A binder for this site on Pcc1, a transcription factor from Methanosarcinaceae, has to deal with three kinds of chemistry at once: a strand edge that offers backbone hydrogen bonds, hydrophobic side chains on the neighbouring helices, and charged residues scattered around both. The binder here is a nanobody. All structures and binding outcomes below are predictions from a modelled interface, not measurements.

Target: MEATAESVFETDRAFLIYRSLMPEIETTVTERSEISLQVMGDKLTLKVIASDLISLRATMNTWLRLIQVAYEVLHTSMELQSS

Starting nanobody: EVQLVESGGGVVQPGGSLRLSCAASGFTLGRHPMYWYRQAAGIERELIASISTKGRLLYVKSVKGRFTISRDNSENTMYLQMNSLRAEDTGLYYCAKYDYVNVNIRTGEITEIEYWGQGTLVTVSS

Computed backbone of the complex, before any changes:
Amino acid sequence: MEATAESVFETDRAFLIYRSLMPEIETTVTERSEISLQVMGDKLTLKVIASDLISLRATMNTWLRLIQVAYEVLHTSMELQSS
Amino acid sequence: EVQLVESGGGVVQPGGSLRLSCAASGFTLGRHPMYWYRQAAGIERELIASISTKGRLLYVKSVKGRFTISRDNSENTMYLQMNSLRAEDTGLYYCAKYDYVNVNIRTGEITEIEYWGQGTLVTVSS
């Protein structure tokens, strides 16, 4: 039937990751899956609803990789400083 | 009603210092990630610094070492101390808060709840 997955990332870069993913968001074509990204505070949530487990796993893996890349790029372009 | 009011901008010489304030009302500033942006003429607003809910500070490379973000929870106010100012730091400075973002990637539908102040002008010239 339907399969659903949700991944929550707690990071102080949640909003910035979302912003750097905007080009991928605008160019993604999907007709068989519902994909949403949500940011609230320091939480980034990826939610996928797919028609089967194969599609769910493929979609989750793709977006988890994109999120990881965005996080790494932000880490190199912004520098943490002790408060 | 959420409000953000920036202040402390002015005209300074290169190498000078300014301290900007972002006074918040309608929410507890220290419980939310907060951001400083600036906008030079003809350019989109750019993020320059942020403070997380846990107090972690992030800076873009162009201001790191010269700018310091801080907050005073008793006054519900965030600050940006700007030292060693350069001509390229000239611009309108904003503080910002983002409550919520949701994007449905299939439909392209985006919901963003964000708040900005009116900005405070910083001019660095001799």

Numbering is sequential along each chain, not by an antibody scheme. In the starting model, CDR3 runs along the target strand from I35 to V39, while CDR2 lies near target D12, R13 and the C-terminal tail. Each mutant is made from, and compared with, the best design so far, called the reference.

## Mutant 1: Y35I

Y35I, in CDR1, is predicted to leave the stability of the complex about the same. Tyrosine and isoleucine both rest against target F15, and in the mutant the binder's Y98 also reaches target V39 and the G41 backbone. An aromatic ring therefore seems unnecessary for this contact. Y35 stays.

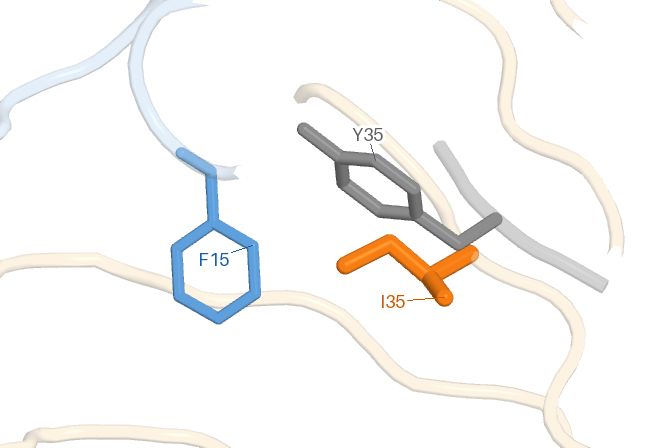
Y35I beside target F15, with the old side chain in gray, the new one in orange and the target in blue. Throughout, dashed lines are the polar contacts of just the one model drawn; the text goes by what most predictions agree on, which may be fewer bonds.

## Mutant 2: E114Q

The CDR3 substitution E114Q makes little difference to predicted stability. Neither side chain holds a steady contact with the target, so the lost charge probably has no partner to miss. Binder V101 slips off target V39 at no evident cost, and the reference is unchanged.

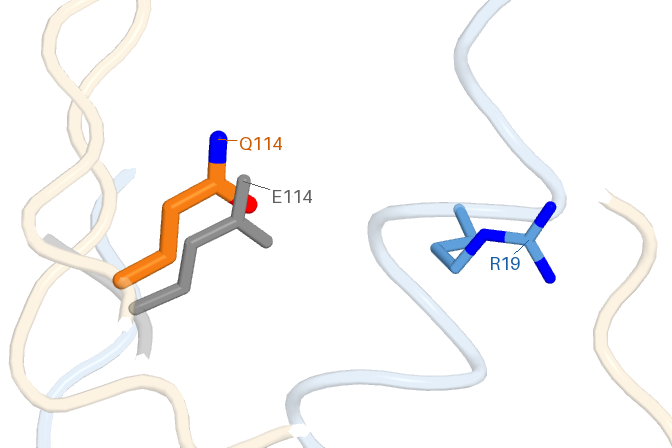
E114Q, shown with target R19.

## Mutant 3: L57W

With L57W in CDR2, the complex is predicted to be about as stable as before. Tryptophan keeps the main-chain hydrogen bond to target Q81 and touches Q81 and S82 as well as S83. Covering more of a polar chain end probably buys little, since there is little hydrophobic surface to bury. L57 stays.

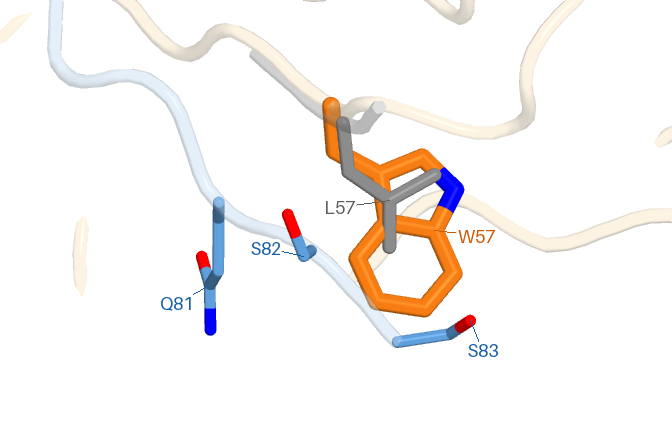
L57W with target Q81, S82 and S83.

## Mutant 4: N102S

N102S, in CDR3, is predicted to be roughly neutral. Asparagine only grazes target S36, L37 and Q38, whereas serine sits against Q38. Elsewhere, binder N104 gains packing with target E34, and binder L58 loses it with target R13. A smaller polar residue appears acceptable here, but is not carried forward.

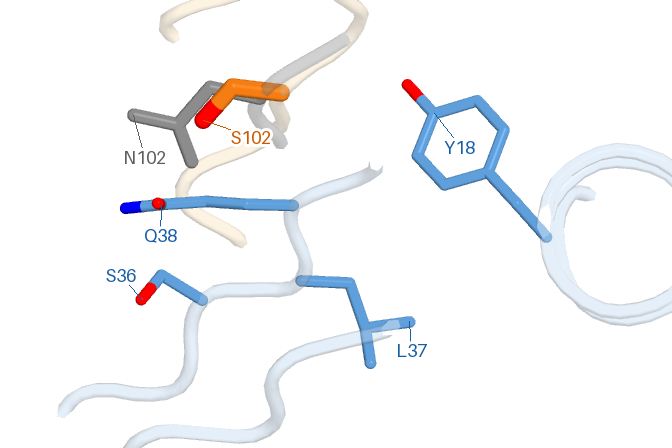
N102S with target Y18, S36, L37 and Q38.

## Mutant 5: L57T

Predicted stability hardly moves with L57T. Threonine gives up leucine's contact with target S83 but still hydrogen-bonds to the Q81 backbone. Together with the tryptophan result, this suggests that side-chain size matters little at this CDR2 position. The starting design remains the reference.

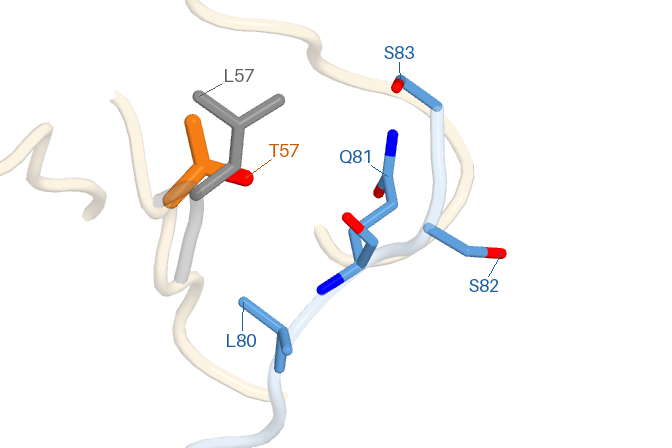
L57T with target residues L80 to S83.

## Mutant 6: L58D

L58D, in CDR2, is predicted to stabilize the complex. Leucine lies against target R13 and L80, while aspartate forms a salt bridge with R13 and touches L16. The likely gain is that the arginine now has a charged partner where it had a hydrocarbon.

Framework L47 also picks up target R19. Several polar links disappear, including those from binder L57 and K64 to target Q81 and E79, which suggests that these tail contacts are dispensable. This mutant becomes the reference.

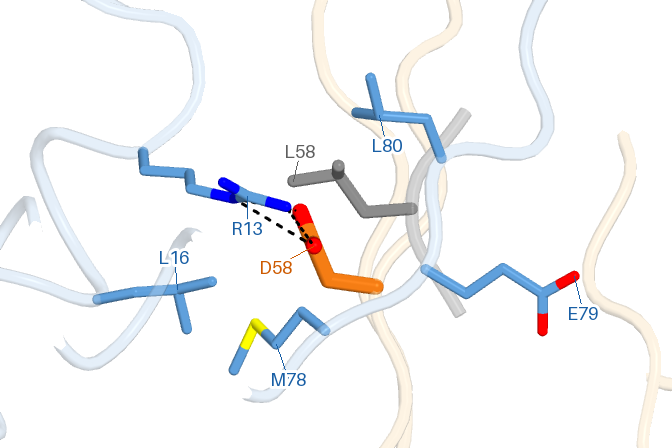
L58D with target R13, L16 and M78 to L80.

## Mutant 7: V101H

In CDR3, V101H is predicted to destabilize the complex. Histidine preserves the backbone pairing with target V39 and the contacts with F15 and Y18, but no longer packs against V39. A compact, strand-favoring valine plausibly suits this hydrophobic patch better than a polar ring. V101 is kept.

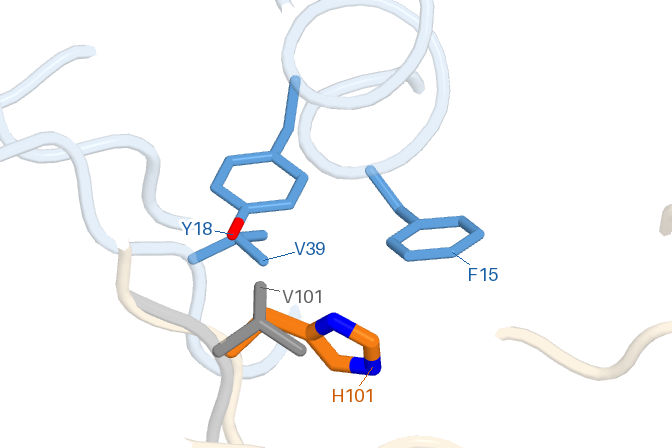
V101H with target F15, Y18 and V39.

## Mutant 8: D58Y

A less stable complex is predicted for D58Y. Tyrosine still touches target L16, but the salt bridge to R13 is gone, and a new contact between binder R56 and target M78 does not make up for it. This supports the idea that charge is what aspartate contributes, and D58 stays.

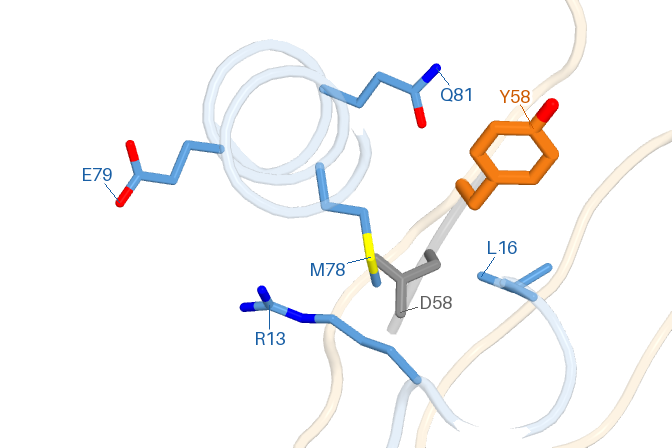
D58Y with target R13, L16, M78, E79 and Q81.

## Mutant 9: N102I

N102I is predicted to destabilize the complex severely. In the reference, asparagine rests against target Q38. The mutant cannot be placed on the target with confidence, so there are no new contacts to explain the result. Since serine is tolerated, one possibility is that a branched hydrophobic group fits poorly beside the polar S36 and Q38. The substitution is dropped.

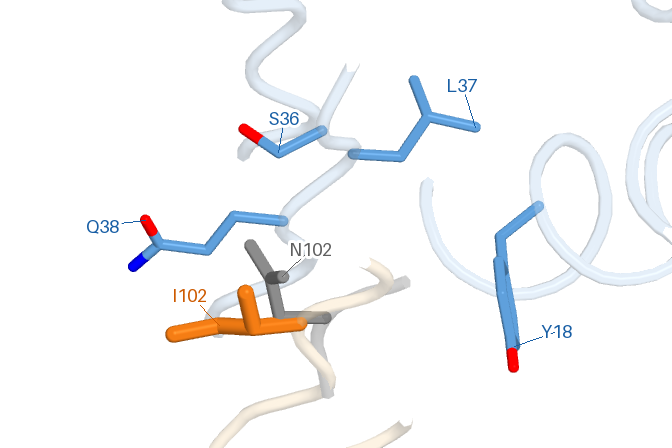
N102I with target Y18 and S36 to Q38.

## Mutant 10: L57K

L57K is predicted neither to stabilize nor to destabilize the complex appreciably. In the current reference, leucine has no lasting target contact, and lysine merely brushes target M78. The position seems as indifferent to a positive charge as to size, so the reference stands.

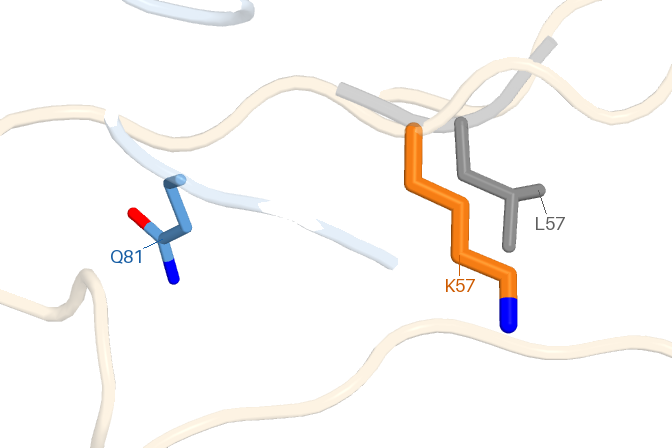
L57K, shown with target Q81.

## Mutant 11: I105W

The CDR3 substitution I105W is predicted to destabilize the complex greatly. Isoleucine nestles among target I25, T28, I35 and W63, and its backbone pairs with that of I35. The tryptophan mutant yields no reliable bound arrangement. Its indole may be too large for this pocket, and crowding could also disturb the backbone pairing. I105 stays.

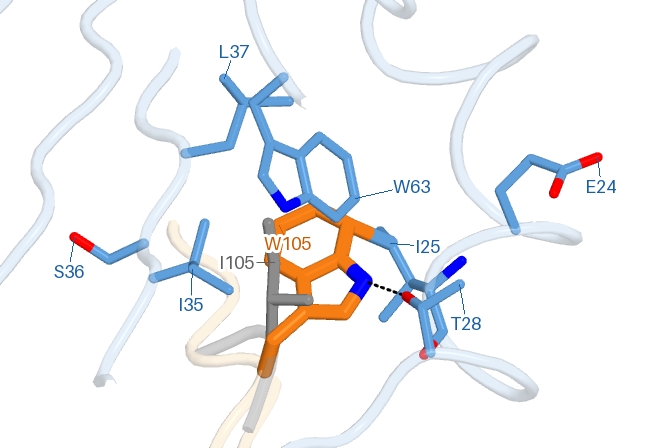
I105W with target residues including I25, T28, I35 and W63.

## Mutant 12: D58M

D58M lowers the predicted stability of the complex. Methionine reaches target L16, L74 and M78, a broader hydrophobic footprint than aspartate has, but it cannot form the R13 salt bridge. Leucine, tyrosine and methionine all fall short of aspartate, so the ion pair appears to be worth more than extra packing. D58 is retained.

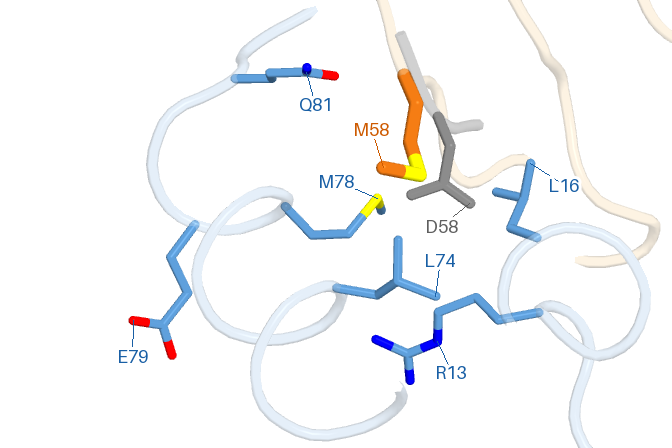
D58M with target residues including R13, L16, L74 and M78.

## Mutant 13: N104K

N104K, in CDR3, is predicted to destabilize the complex. Asparagine hydrogen-bonds to target E34, whereas lysine only skims I35 and S36. Lysine could in principle pair with a glutamate, but no such bridge appears in the model. The shorter amide probably has the reach and direction that E34 needs, and it stays.

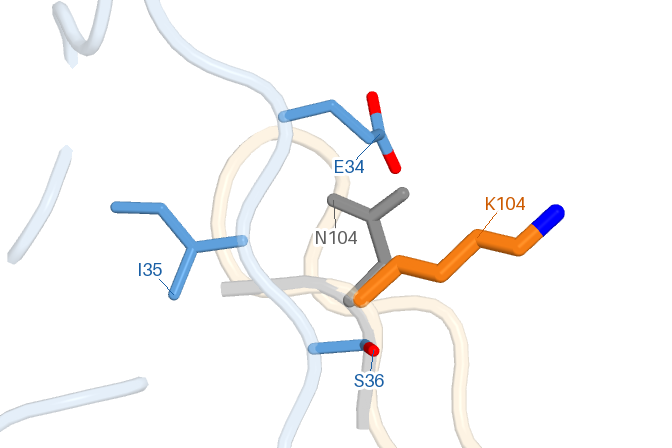
N104K with target E34, I35 and S36.

## Mutant 14: Y100R

The complex is predicted to lose stability with Y100R in CDR3. Tyrosine lies against target Q38 and M40 and hydrogen-bonds to Q38, while arginine makes only glancing contact with that stretch. Gains elsewhere, including a hydrogen bond from binder N102 to target Q38, do not compensate. Tyrosine's combination of a flat ring and a polar tip seems to matter, and Y100 is kept.

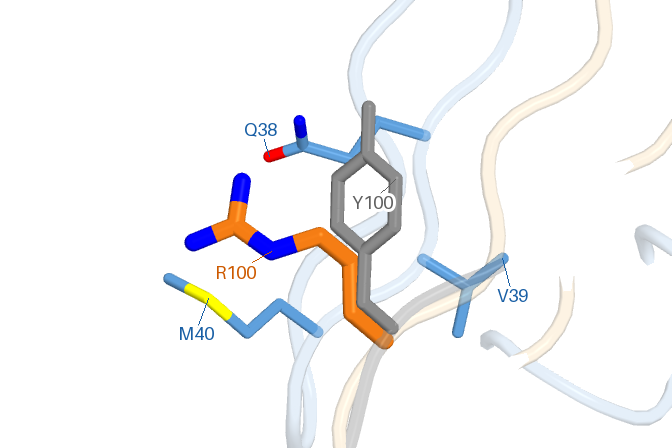
Y100R with target Q38, V39 and M40.

## Mutant 15: G108K

G108K, in CDR3, is predicted to stabilize the complex. Glycine has no consistent target contact, but lysine hydrogen-bonds to the backbone of target I25 and T28, where a helix gives way to a loop. Carbonyls at a helix end often lack partners within the helix, so an ammonium group may be well placed there. The gain comes despite lost packing from binder L47 and V101 to target R19 and V39. K108 joins D58 in the reference.

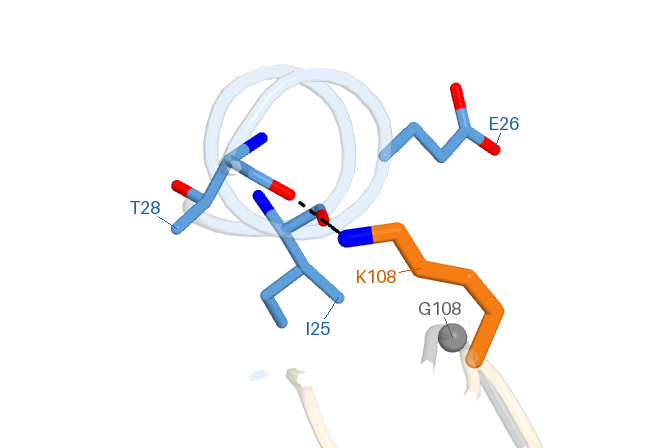
G108K with target I25, E26 and T28.

## Mutant 16: N102E

A more stable complex is predicted for N102E. Where asparagine makes only slight contact with the target strand, glutamate settles against S36 and Q38. Binder L47 and V101 regain target R19 and V39, and binder V103 trades packing on target L37 for M22.

No salt bridge is seen, so the benefit probably comes from a longer polar side chain fitting between polar neighbours. That reading also accommodates the neutral serine and the poorly tolerated isoleucine. E102 is carried forward.

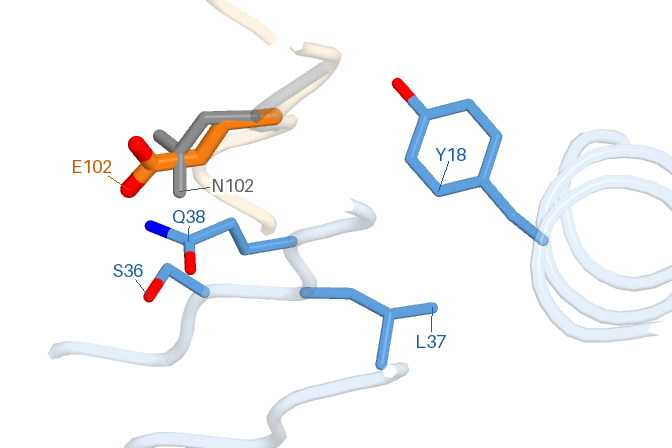
N102E with target Y18, S36, L37 and Q38.

## Mutant 17: S52R

In CDR2, S52R is predicted to destabilize the complex sharply. Serine touches target D12 and hydrogen-bonds to it. Arginine also touches D12, but bonds to its backbone and forms no salt bridge. Contacts shift elsewhere too, with binder E102 losing its packing on target S36. The bulky side chain may nudge the nanobody out of position, although the contacts alone do not explain so large a loss. S52 stays.

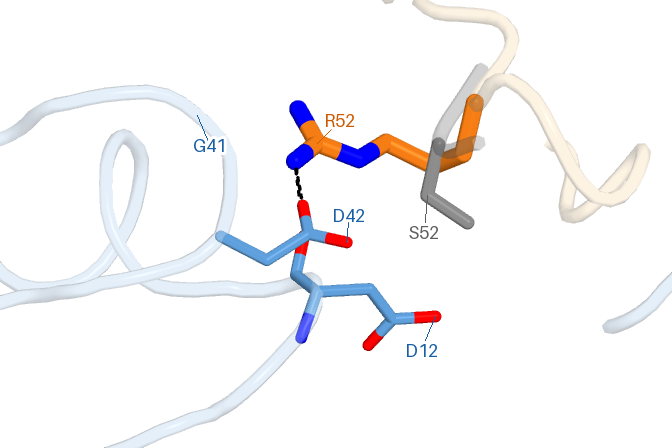
S52R with target D12, G41 and D42.

## Mutant 18: P33S

P33S, in CDR1, is predicted to stabilize the complex. Neither residue engages the target much: proline grazes G41 and D42, and serine grazes D12 and D42. The new packing appears in CDR2, where binder T53 meets target D42 and binder K54 meets target D12. The effect is probably indirect, with removal of the rigid proline letting the adjacent loop settle. S33 is kept.

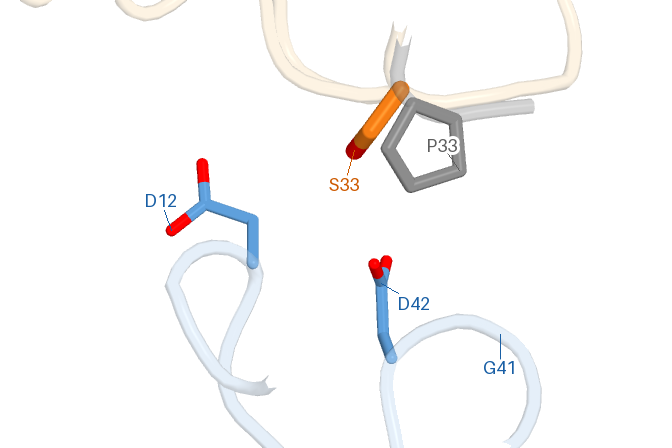
P33S with target D12, G41 and D42.

## What this target wants

The best design overall carries P33S, L58D, N102E and G108K, and is predicted to form a much more stable complex than the starting nanobody.

Final nanobody: EVQLVESGGGVVQPGGSLRLSCAASGFTLGRHSMYWYRQAAGIERELIASISTKGRLDYVKSVKGRFTISRDNSENTMYLQMNSLRAEDTGLYYCAKYDYVEVNIRTKEITEIEYWGQGTLVTVSS

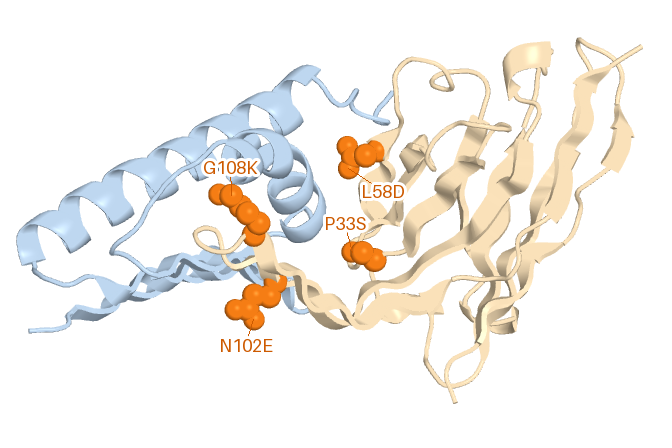
The whole final complex, with the target in pale blue, the binder in pale orange and the side chains that differ from the start as orange spheres.

The predictions favor a CDR3 that pairs with the target's strand edge, using the backbones of binder V101, V103 and I105 against target V39, L37 and I35. Their compact aliphatic side chains cover the hydrophobic surface around target F15, Y18, I25 and W63. The alternating binder positions need hydrogen-bonding groups with suitable reach: Y100 for target Q38, E102 for S36 and N104 for E34. Binder R106, which is not varied here, adds a salt bridge to E34, and K108 reaches the target backbone at the helix end.

In CDR2, the predictions favor aspartate at 58 opposite target R13 and a small polar residue at 52 beside target D12, helped by serine in place of proline at CDR1 position 33. Binder positions 35, 57 and 114 tolerate the substitutions tried without benefiting from them.

The changes to avoid are extra bulk at 52 or 105, isoleucine at 102, a polar ring at 101 and loss of the acid at 58. Long basic side chains at 100 and 104 are also disfavored, as they give up existing hydrogen bonds. In these models, a nearby opposite charge is not enough by itself, because the side chain also has to fit the space and point toward its partner.